Student: The target is cold shock protein CspA from Pseudomonadota: METGTVKFFNAQKGFGFITPDAGGKDLFVHISQVRGGAPLQDNQRVQYQSQQGKKGPEAANVSPV

The starting binder is a nanobody, numbered sequentially along its chain: EVQLVESGGGLVQPGGSLTLSCAASGFTSDYVVDAWYRQAPGKKRELVAGITSSGNTYYMDSVKGRFTISRDNAKNSVYLQMNSLRAEDTAVYYCARWNFDWDNPDDIYESWGQGTLVTVSS

Predicted starting complex, target first:
Amino acid sequence: METGTVKFFNAQKGFGFITPDAGGKDLFVHISQVRGGAPLQDNQRVQYQSQQGKKGPEAANVSPV
Amino acid sequence: EVQLVESGGGLVQPGGSLTLSCAASGFTSDYVVDAWYRQAPGKKRELVAGITSSGNTYYMDSVKGRFTISRDNAKNSVYLQMNSLRAEDTAVYYCARWNFDWDNPDDIYESWGQGTLVTVSS
Repeated sequence: METGTVKFFNAQKGFGFITPDAGGKDLFVHISQVRGGAPLQDNQRVQYQSQQGKKGPEAANVSPV
Repeated sequence: EVQLVESGGGLVQPGGSLTLSCAASGFTSDYVVDAWYRQAPGKKRELVAGITSSGNTYYMDSVKGRFTISRDNAKNSVYLQMNSLRAEDTAVYYCARWNFDWDNPDDIYESWGQGTLVTVSS
């Protein structure tokens, strides 16, 4: 499990990006990967599993810390 | 520029089914998020279903088990299969697409279709 901070999450669009604590590229997060199905909020602290997507890193199993 | 054209809306009885189509044309980035929205008169537009280029899907609670979003990459088209339709599903349905670039995440390009009316009525 990795940790990071939500850079932004647009609830109307259902996606956002996470800034990882460990550094590197921001991770794309889609609402389908948020546990509980609720939108994330900007600057929210989260834990997640990083996955290497087709064009870049994505976050899976995202939940608040 | 990406252009989105919806089709498949119409009048259907409660319990019936419809398939909405959204044909995309023009330039598309390698990673997209596609979605269907709906807006009933006097209500806010709401996200109904979404699908990512990675194949992950999302559904609002009231349509889970009844609606299925899918994408045909060869036809550059997105579909919404709507089953067991109810009067509350009556709305104008819109498709939307967001194009992403991880190198410039602030430069997300969005496109919207014109909308297609779905009426569920006896």

Every structure and binding effect here is a computed best guess, not a measurement.

Is predicted binding preserved, improved, or reduced following S54H in the binder?

Tutor: Reduced. S54, in the binder's CDR2 loop, hydrogen-bonds to target E58. Histidine may be too bulky to replace that small hydroxyl comfortably, though the variant cannot be placed reliably on the target.

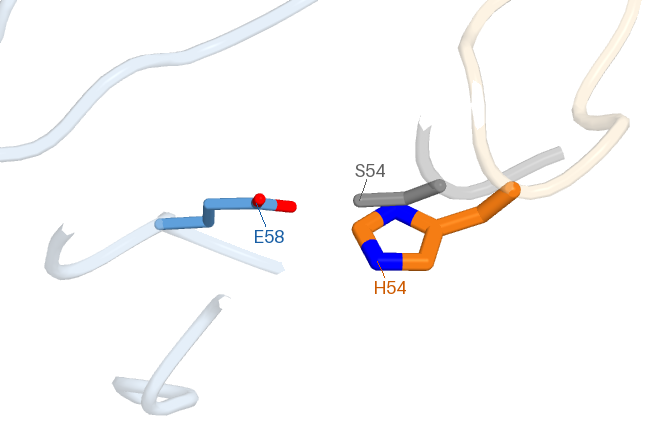
S54H beside target E58, with the old side chain in gray, the new one in orange and target residues in blue. These views use one predicted model apiece and draw its polar contacts as dashes; the discussion ignores those that don't recur across predictions.

Student: Is T52Y+W102S expected to increase affinity?

Tutor: No, a large decrease is expected. Binder T52 rests against target H30. W102, in CDR3, covers target F17, F28, K55, G56 and P57 and hydrogen-bonds to the P57 backbone. No dependable pose emerges, so crowding at 52, lost hydrophobic surface at 102, or both could be responsible.

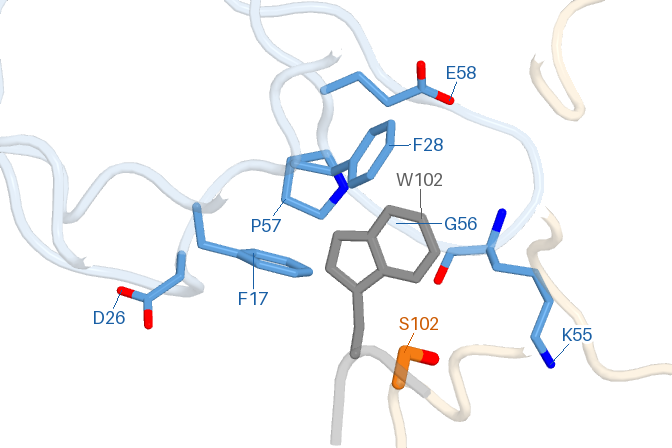
W102S, overlaid on the earlier design's pose, with target F17, F28 and P57.

Student: Can you tell me whether T52Y+T57H improves or worsens binding?

Tutor: It worsens predicted binding greatly. Binder T57 only grazes target S32, and the variant's placement is uncertain. Tyrosine at 52 now appears in two poor variants and may not fit beside target H30, but neither isolates it.

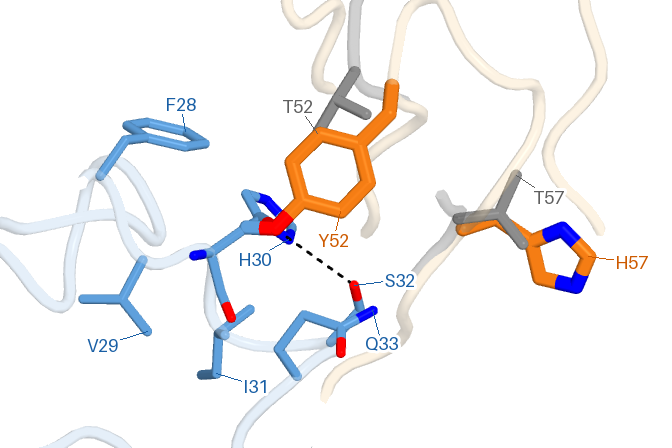
T52Y+T57H near target F28, H30 and S32.

Student: Would the Y31K+Y58F variant bind less well than the starting design?

Tutor: Yes, far less well, by prediction. Binder Y31, in CDR1, lies against target F28, K55 and E58 and hydrogen-bonds to that glutamate, while binder Y58 leans on target I31. Lysine would remove a ring and bring positive charge near K55. That seems harsher than losing a hydroxyl at 58, but the mutations come together and their new contacts are unresolved.

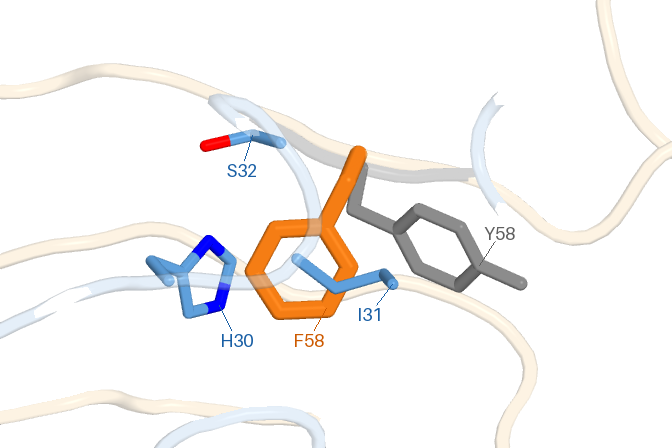
Y58F, overlaid on the earlier design's pose, with target H30, I31 and S32.

Student: Sort W102A into one of three bins: stronger binder, weaker binder, or no change.

Tutor: Weaker binder, by a wide predicted margin, and without a trustworthy pose. A methyl group presumably cannot cover target F17 and F28 as tryptophan does, and it has no ring NH to offer the target backbone.

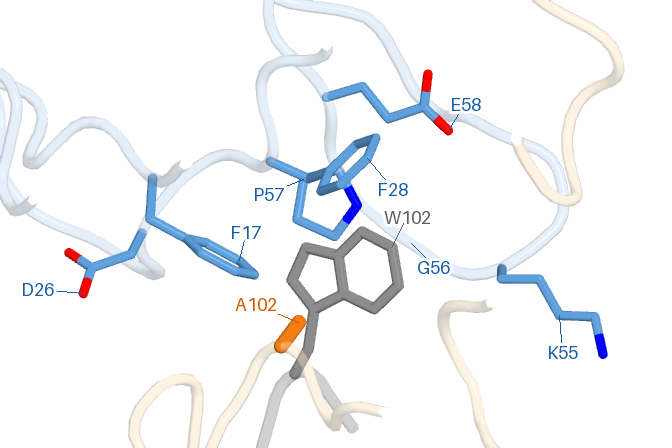
W102A facing target F17, F28 and P57.

Student: Is binding preserved, improved, or reduced following W102L?

Tutor: Improved, in the prediction, so this becomes the working design. Leucine stays against target F28, K55 and G56 while giving up F17, P57 and the backbone hydrogen bond. Its hydrophobic bulk may be why it fares better than alanine, but the contacts do not explain its lead over tryptophan.

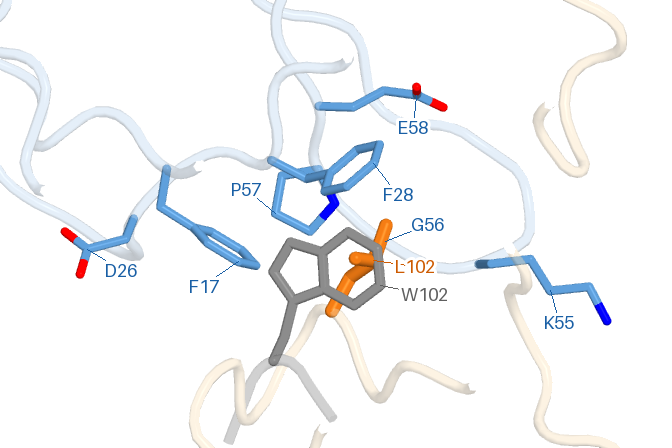
W102L among target F17, F28, K55 and G56.

Student: Is S29F+N56G expected to increase affinity?

Tutor: No, a steep drop is expected, and the pose becomes uncertain. Binder S29 has no consistent contact, whereas N56 hydrogen-bonds to target Q33. Glycine removes that amide and may loosen CDR2, although the new phenylalanine could also contribute.

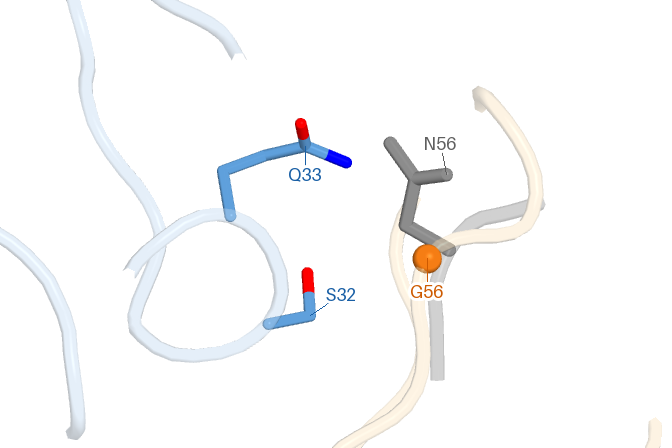
N56G beside target S32 and Q33.

Student: Does Y31F+T57I improve or worsen binding?

Tutor: It improves modelled binding, and both mutations join the working design. Binder F31 still meets target F28, K55 and E58 without the hydrogen bond, suggesting that the ring matters more than the hydroxyl. I57, like threonine, just brushes target S32. Elsewhere, binder N56 settles against target Q33 and binder L102 reaches target F17, while binder V33 leaves target H30. Neither mutation can take the credit alone.

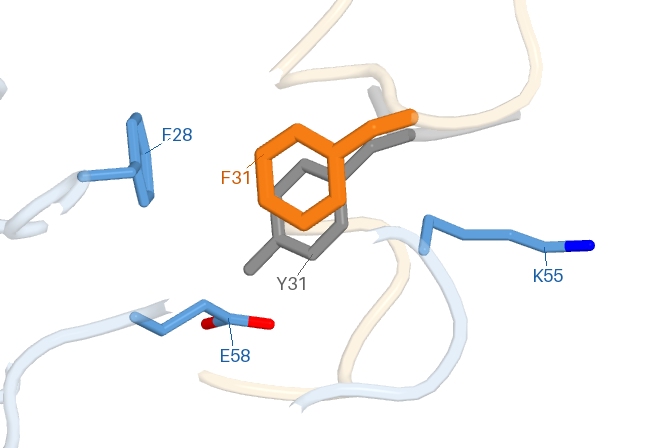
Y31F with target F28, K55 and E58.

Student: Would T52S+W98D bind less well than the working design?

Tutor: Yes, it is predicted to bind much less well. Binder T52 sits against target F28 and H30, but serine, a methyl group smaller, hardly reaches F28. D98 keeps tryptophan's contacts with target K13 and F15 and adds a salt bridge to K13. Among other shifts, binder Y37 loses its hydrogen bond to the target Q12 backbone. The lost packing at 52 is a plausible cause, though this pair alone cannot establish that.

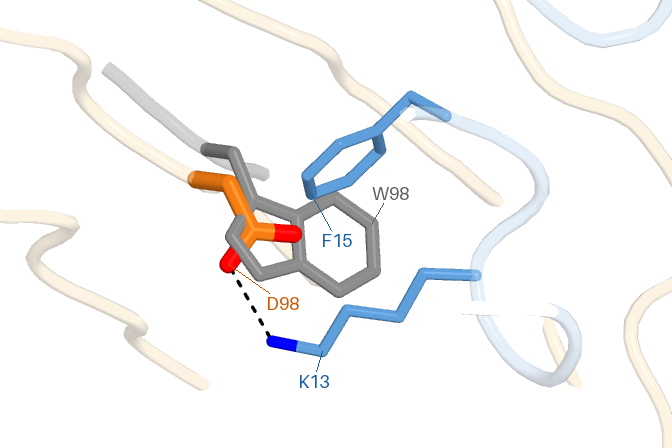
W98D beside target K13 and F15.

Student: Which bin does L102Y fall into: stronger, weaker, or no change?

Tutor: Weaker, as computed. Leucine here touches target F17, F28 and G56, and tyrosine adds K55 and P57. The contacts leave the decline unexplained: touching more residues need not mean fitting better.

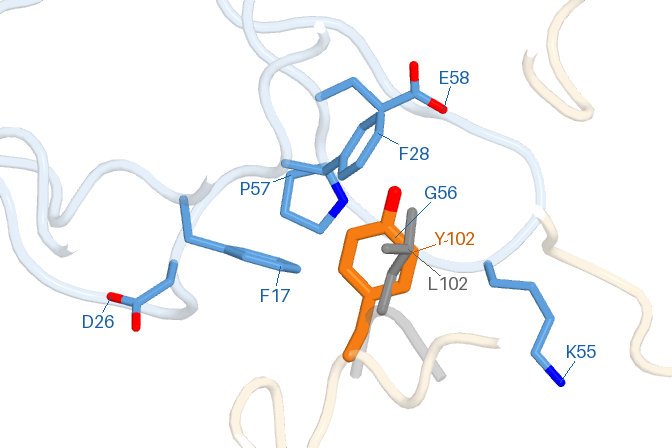
L102Y with target F17, F28, K55, G56 and P57.

Student: Is binding preserved, improved, or reduced following D103T?

Tutor: Preserved, according to the prediction. Binder D103 forms a salt bridge with target K25, which threonine only skims, and binder L102 picks up target K55. The bridge may be worth little, as is common when water competes for the charges. The working design keeps D103.

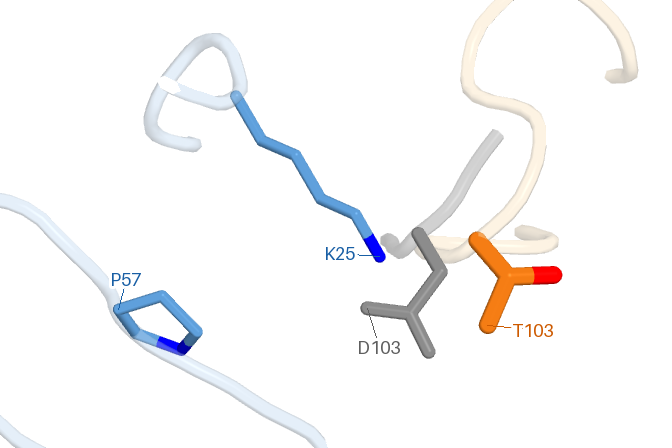
D103T near target K25 and P57.

Student: Is S54H+P105R expected to increase affinity?

Tutor: No, a large decrease is expected. H54 keeps a hydrogen bond to target E58, and R105 contacts target F17 as proline does. However, the binder shifts: its F31 loses target K55, and its L102 loses target F17 and G56. Added bulk or the loss of proline's rigidity may disturb the surrounding fit.

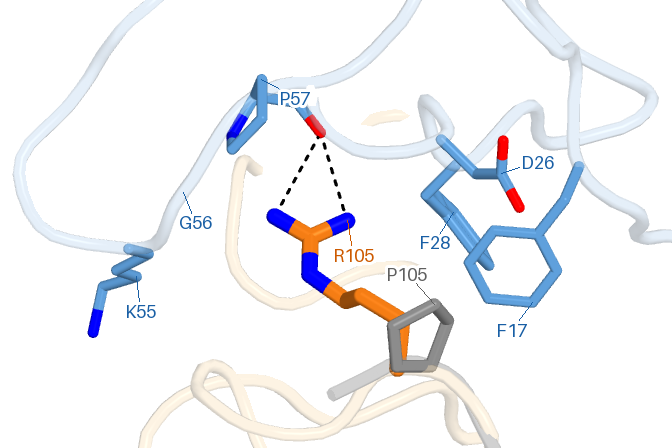
P105R with target F17, D26 and F28.

Student: Can you tell me whether S54R improves or worsens binding?

Tutor: It worsens predicted binding. Arginine replaces serine's hydrogen bond to target E58 with a salt bridge and also reaches target Q51. That looks attractive, but histidine loses out too, so I infer that this position prefers a small polar side chain.

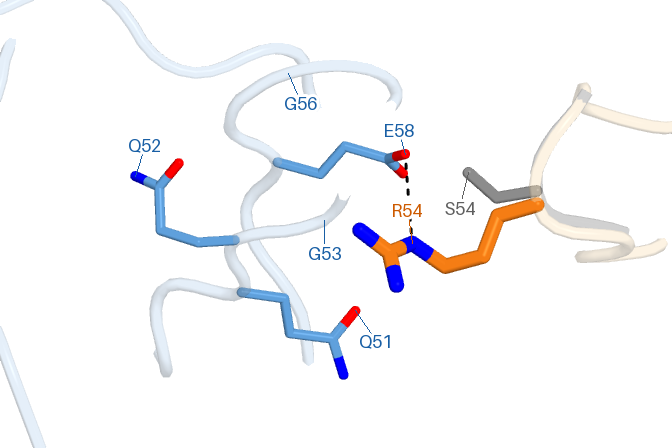
S54R near target Q51 and E58.

Student: Would the I57S variant bind less well than the working design?

Tutor: Yes, less well, as modelled. Either side chain makes only glancing contact with target S32. Binder N56 loses its packing against target Q33, while binder V33 regains target H30. The effect may be indirect, with isoleucine helping to shape CDR2.

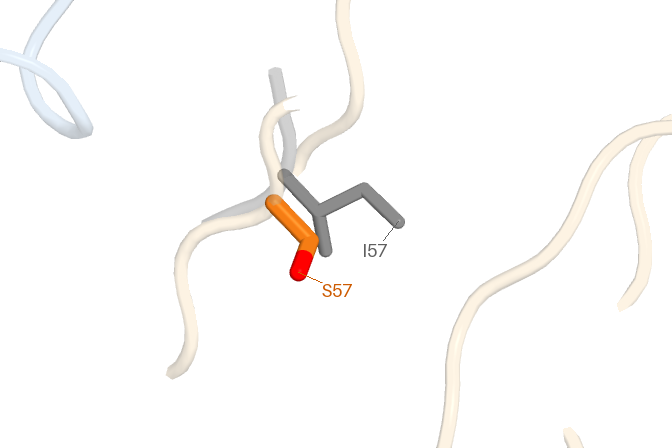
I57S, with no target residue close enough to be drawn.

Student: Sort W98D on its own: stronger binder, weaker binder, or no change.

Tutor: Stronger binder, by prediction, and it enters the working design. Aspartate stays against target K13 and F15 and pairs with the lysine's positive charge. Binder V33 gains target F15 and binder I108 gains target F8, although binder Y37 loses its bond to the target Q12 backbone. Charge pairing plausibly drives the gain. This also points to T52S as the liability in T52S+W98D.

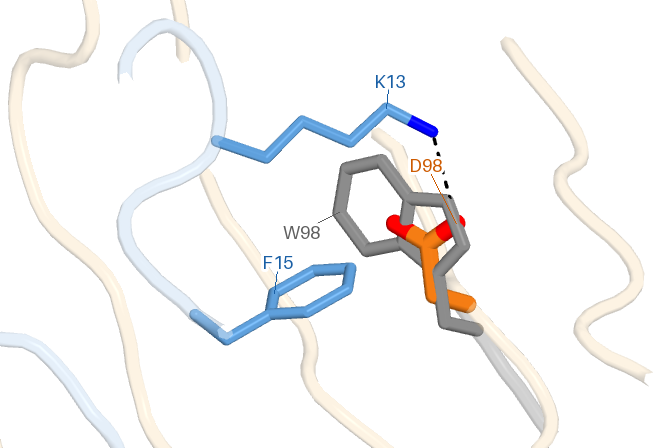
W98D with target K13 and F15.

Student: Is binding preserved, improved, or reduced following D98E?

Tutor: Sharply reduced, in the prediction. Glutamate retains the salt bridge to target K13 and the contact with F15, but no longer nestles against the lysine. Binder V33 loses target F15, while binder N56 gains a hydrogen bond to target E58. Since the charge is unchanged, the extra methylene probably spoils a close fit.

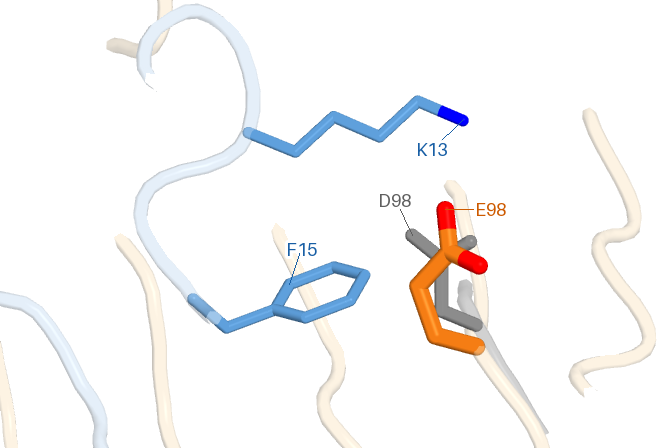
D98E beside target K13 and F15.

Student: Is F31W expected to increase affinity?

Tutor: No, a decrease is expected. Both rings lie against target F28, K55 and E58, so the contacts offer no explanation. The larger indole may simply fit this spot less comfortably.

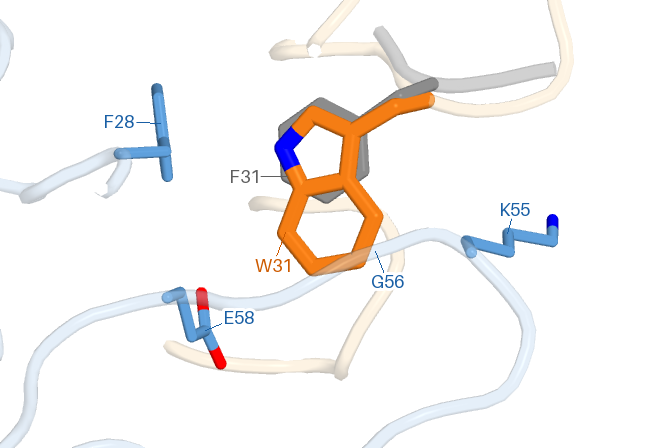
F31W among target F28, K55 and E58.

Student: Does G50E+Y58R improve or worsen binding?

Tutor: It worsens computed binding considerably. Binder G50 scarcely meets target H30, whereas glutamate presses against it and forms a hydrogen bond. R58 keeps tyrosine's contact with target I31 and bonds to the backbone of target Q12 and K13. Binder N56 gains contacts too. These gains do not account for the result; perhaps stripping water from two new charges costs more than the bonds repay.

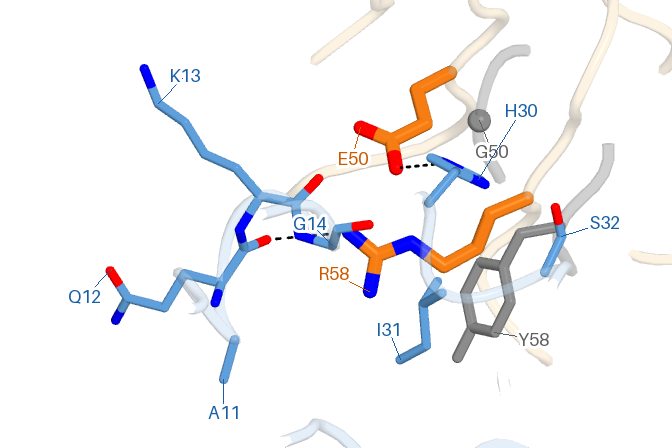
G50E+Y58R with target Q12, K13, H30 and I31.

Student: Would F100I+L102W bind less well than the working design?

Tutor: No, it is predicted to bind better, and both mutations are kept. I100 preserves phenylalanine's contacts with target F15, F17 and F28. Leucine at 102 by now touches only target F17 and G56; tryptophan adds F28, K55 and P57, plus hydrogen bonds to the backbone of target D26 and P57. Leucine wins the earlier comparison, with phenylalanine at 100, so a smaller neighbor may let tryptophan settle better. That remains an inference, since neither mutation is isolated here and other positions have changed.

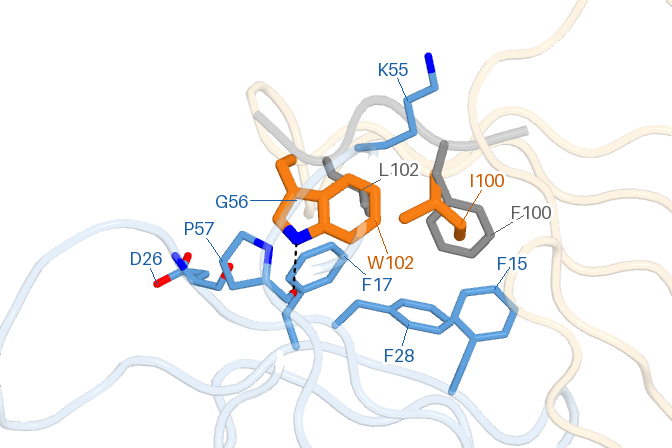
F100I+L102W with target F15, F17, D26, F28 and P57.

Student: Which design comes out best overall?

Tutor: The one carrying Y31F+T57I+W98D+F100I, with tryptophan back at 102. It is predicted to bind far better than the start, and its interface is modelled with confidence: EVQLVESGGGLVQPGGSLTLSCAASGFTSDFVVDAWYRQAPGKKRELVAGITSSGNIYYMDSVKGRFTISRDNAKNSVYLQMNSLRAEDTAVYYCARDNIDWDNPDDIYESWGQGTLVTVSS

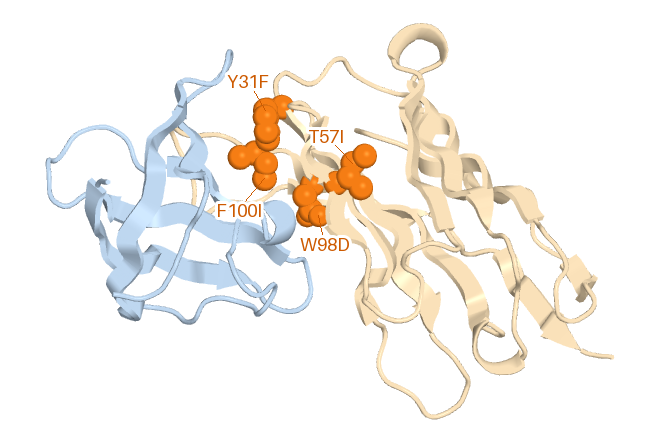
The whole final complex, with the target in pale blue, the binder in pale orange and side chains that differ from the start as orange spheres.

Student: What does this target want from a binder?

Tutor: The predictions favor hydrophobic cover over the target's strand residues F15, F17 and F28. Binder I100 spans all three, supported by F31, V33, W102, P105 and I108. Position 102 needs substantial hydrophobic bulk, apparently matched to its surroundings: leucine does well alongside F100, and tryptophan alongside I100. At 31, phenylalanine is preferred to tryptophan.

Around that patch, the predictions favor short polar side chains on the binder: aspartate at 98 for target K13, serine at 54 for target E58, and threonine at 52 against target F28 and H30. The best design also keeps N56 on target Q33, Y58 on target I31 and E110 paired with target K13. Isoleucine outperforms serine at 57 despite minimal contact, while the salt bridge from binder D103 looks dispensable.

They argue against tiny side chains or tyrosine at 102, bulky ones at 54, glutamate at 98 and, less certainly, replacing T52 or charging 50 and 58 together. Extra contacts alone are a poor guide to predicted binding here, so choose each side chain for how its size and chemistry fit with its neighbors.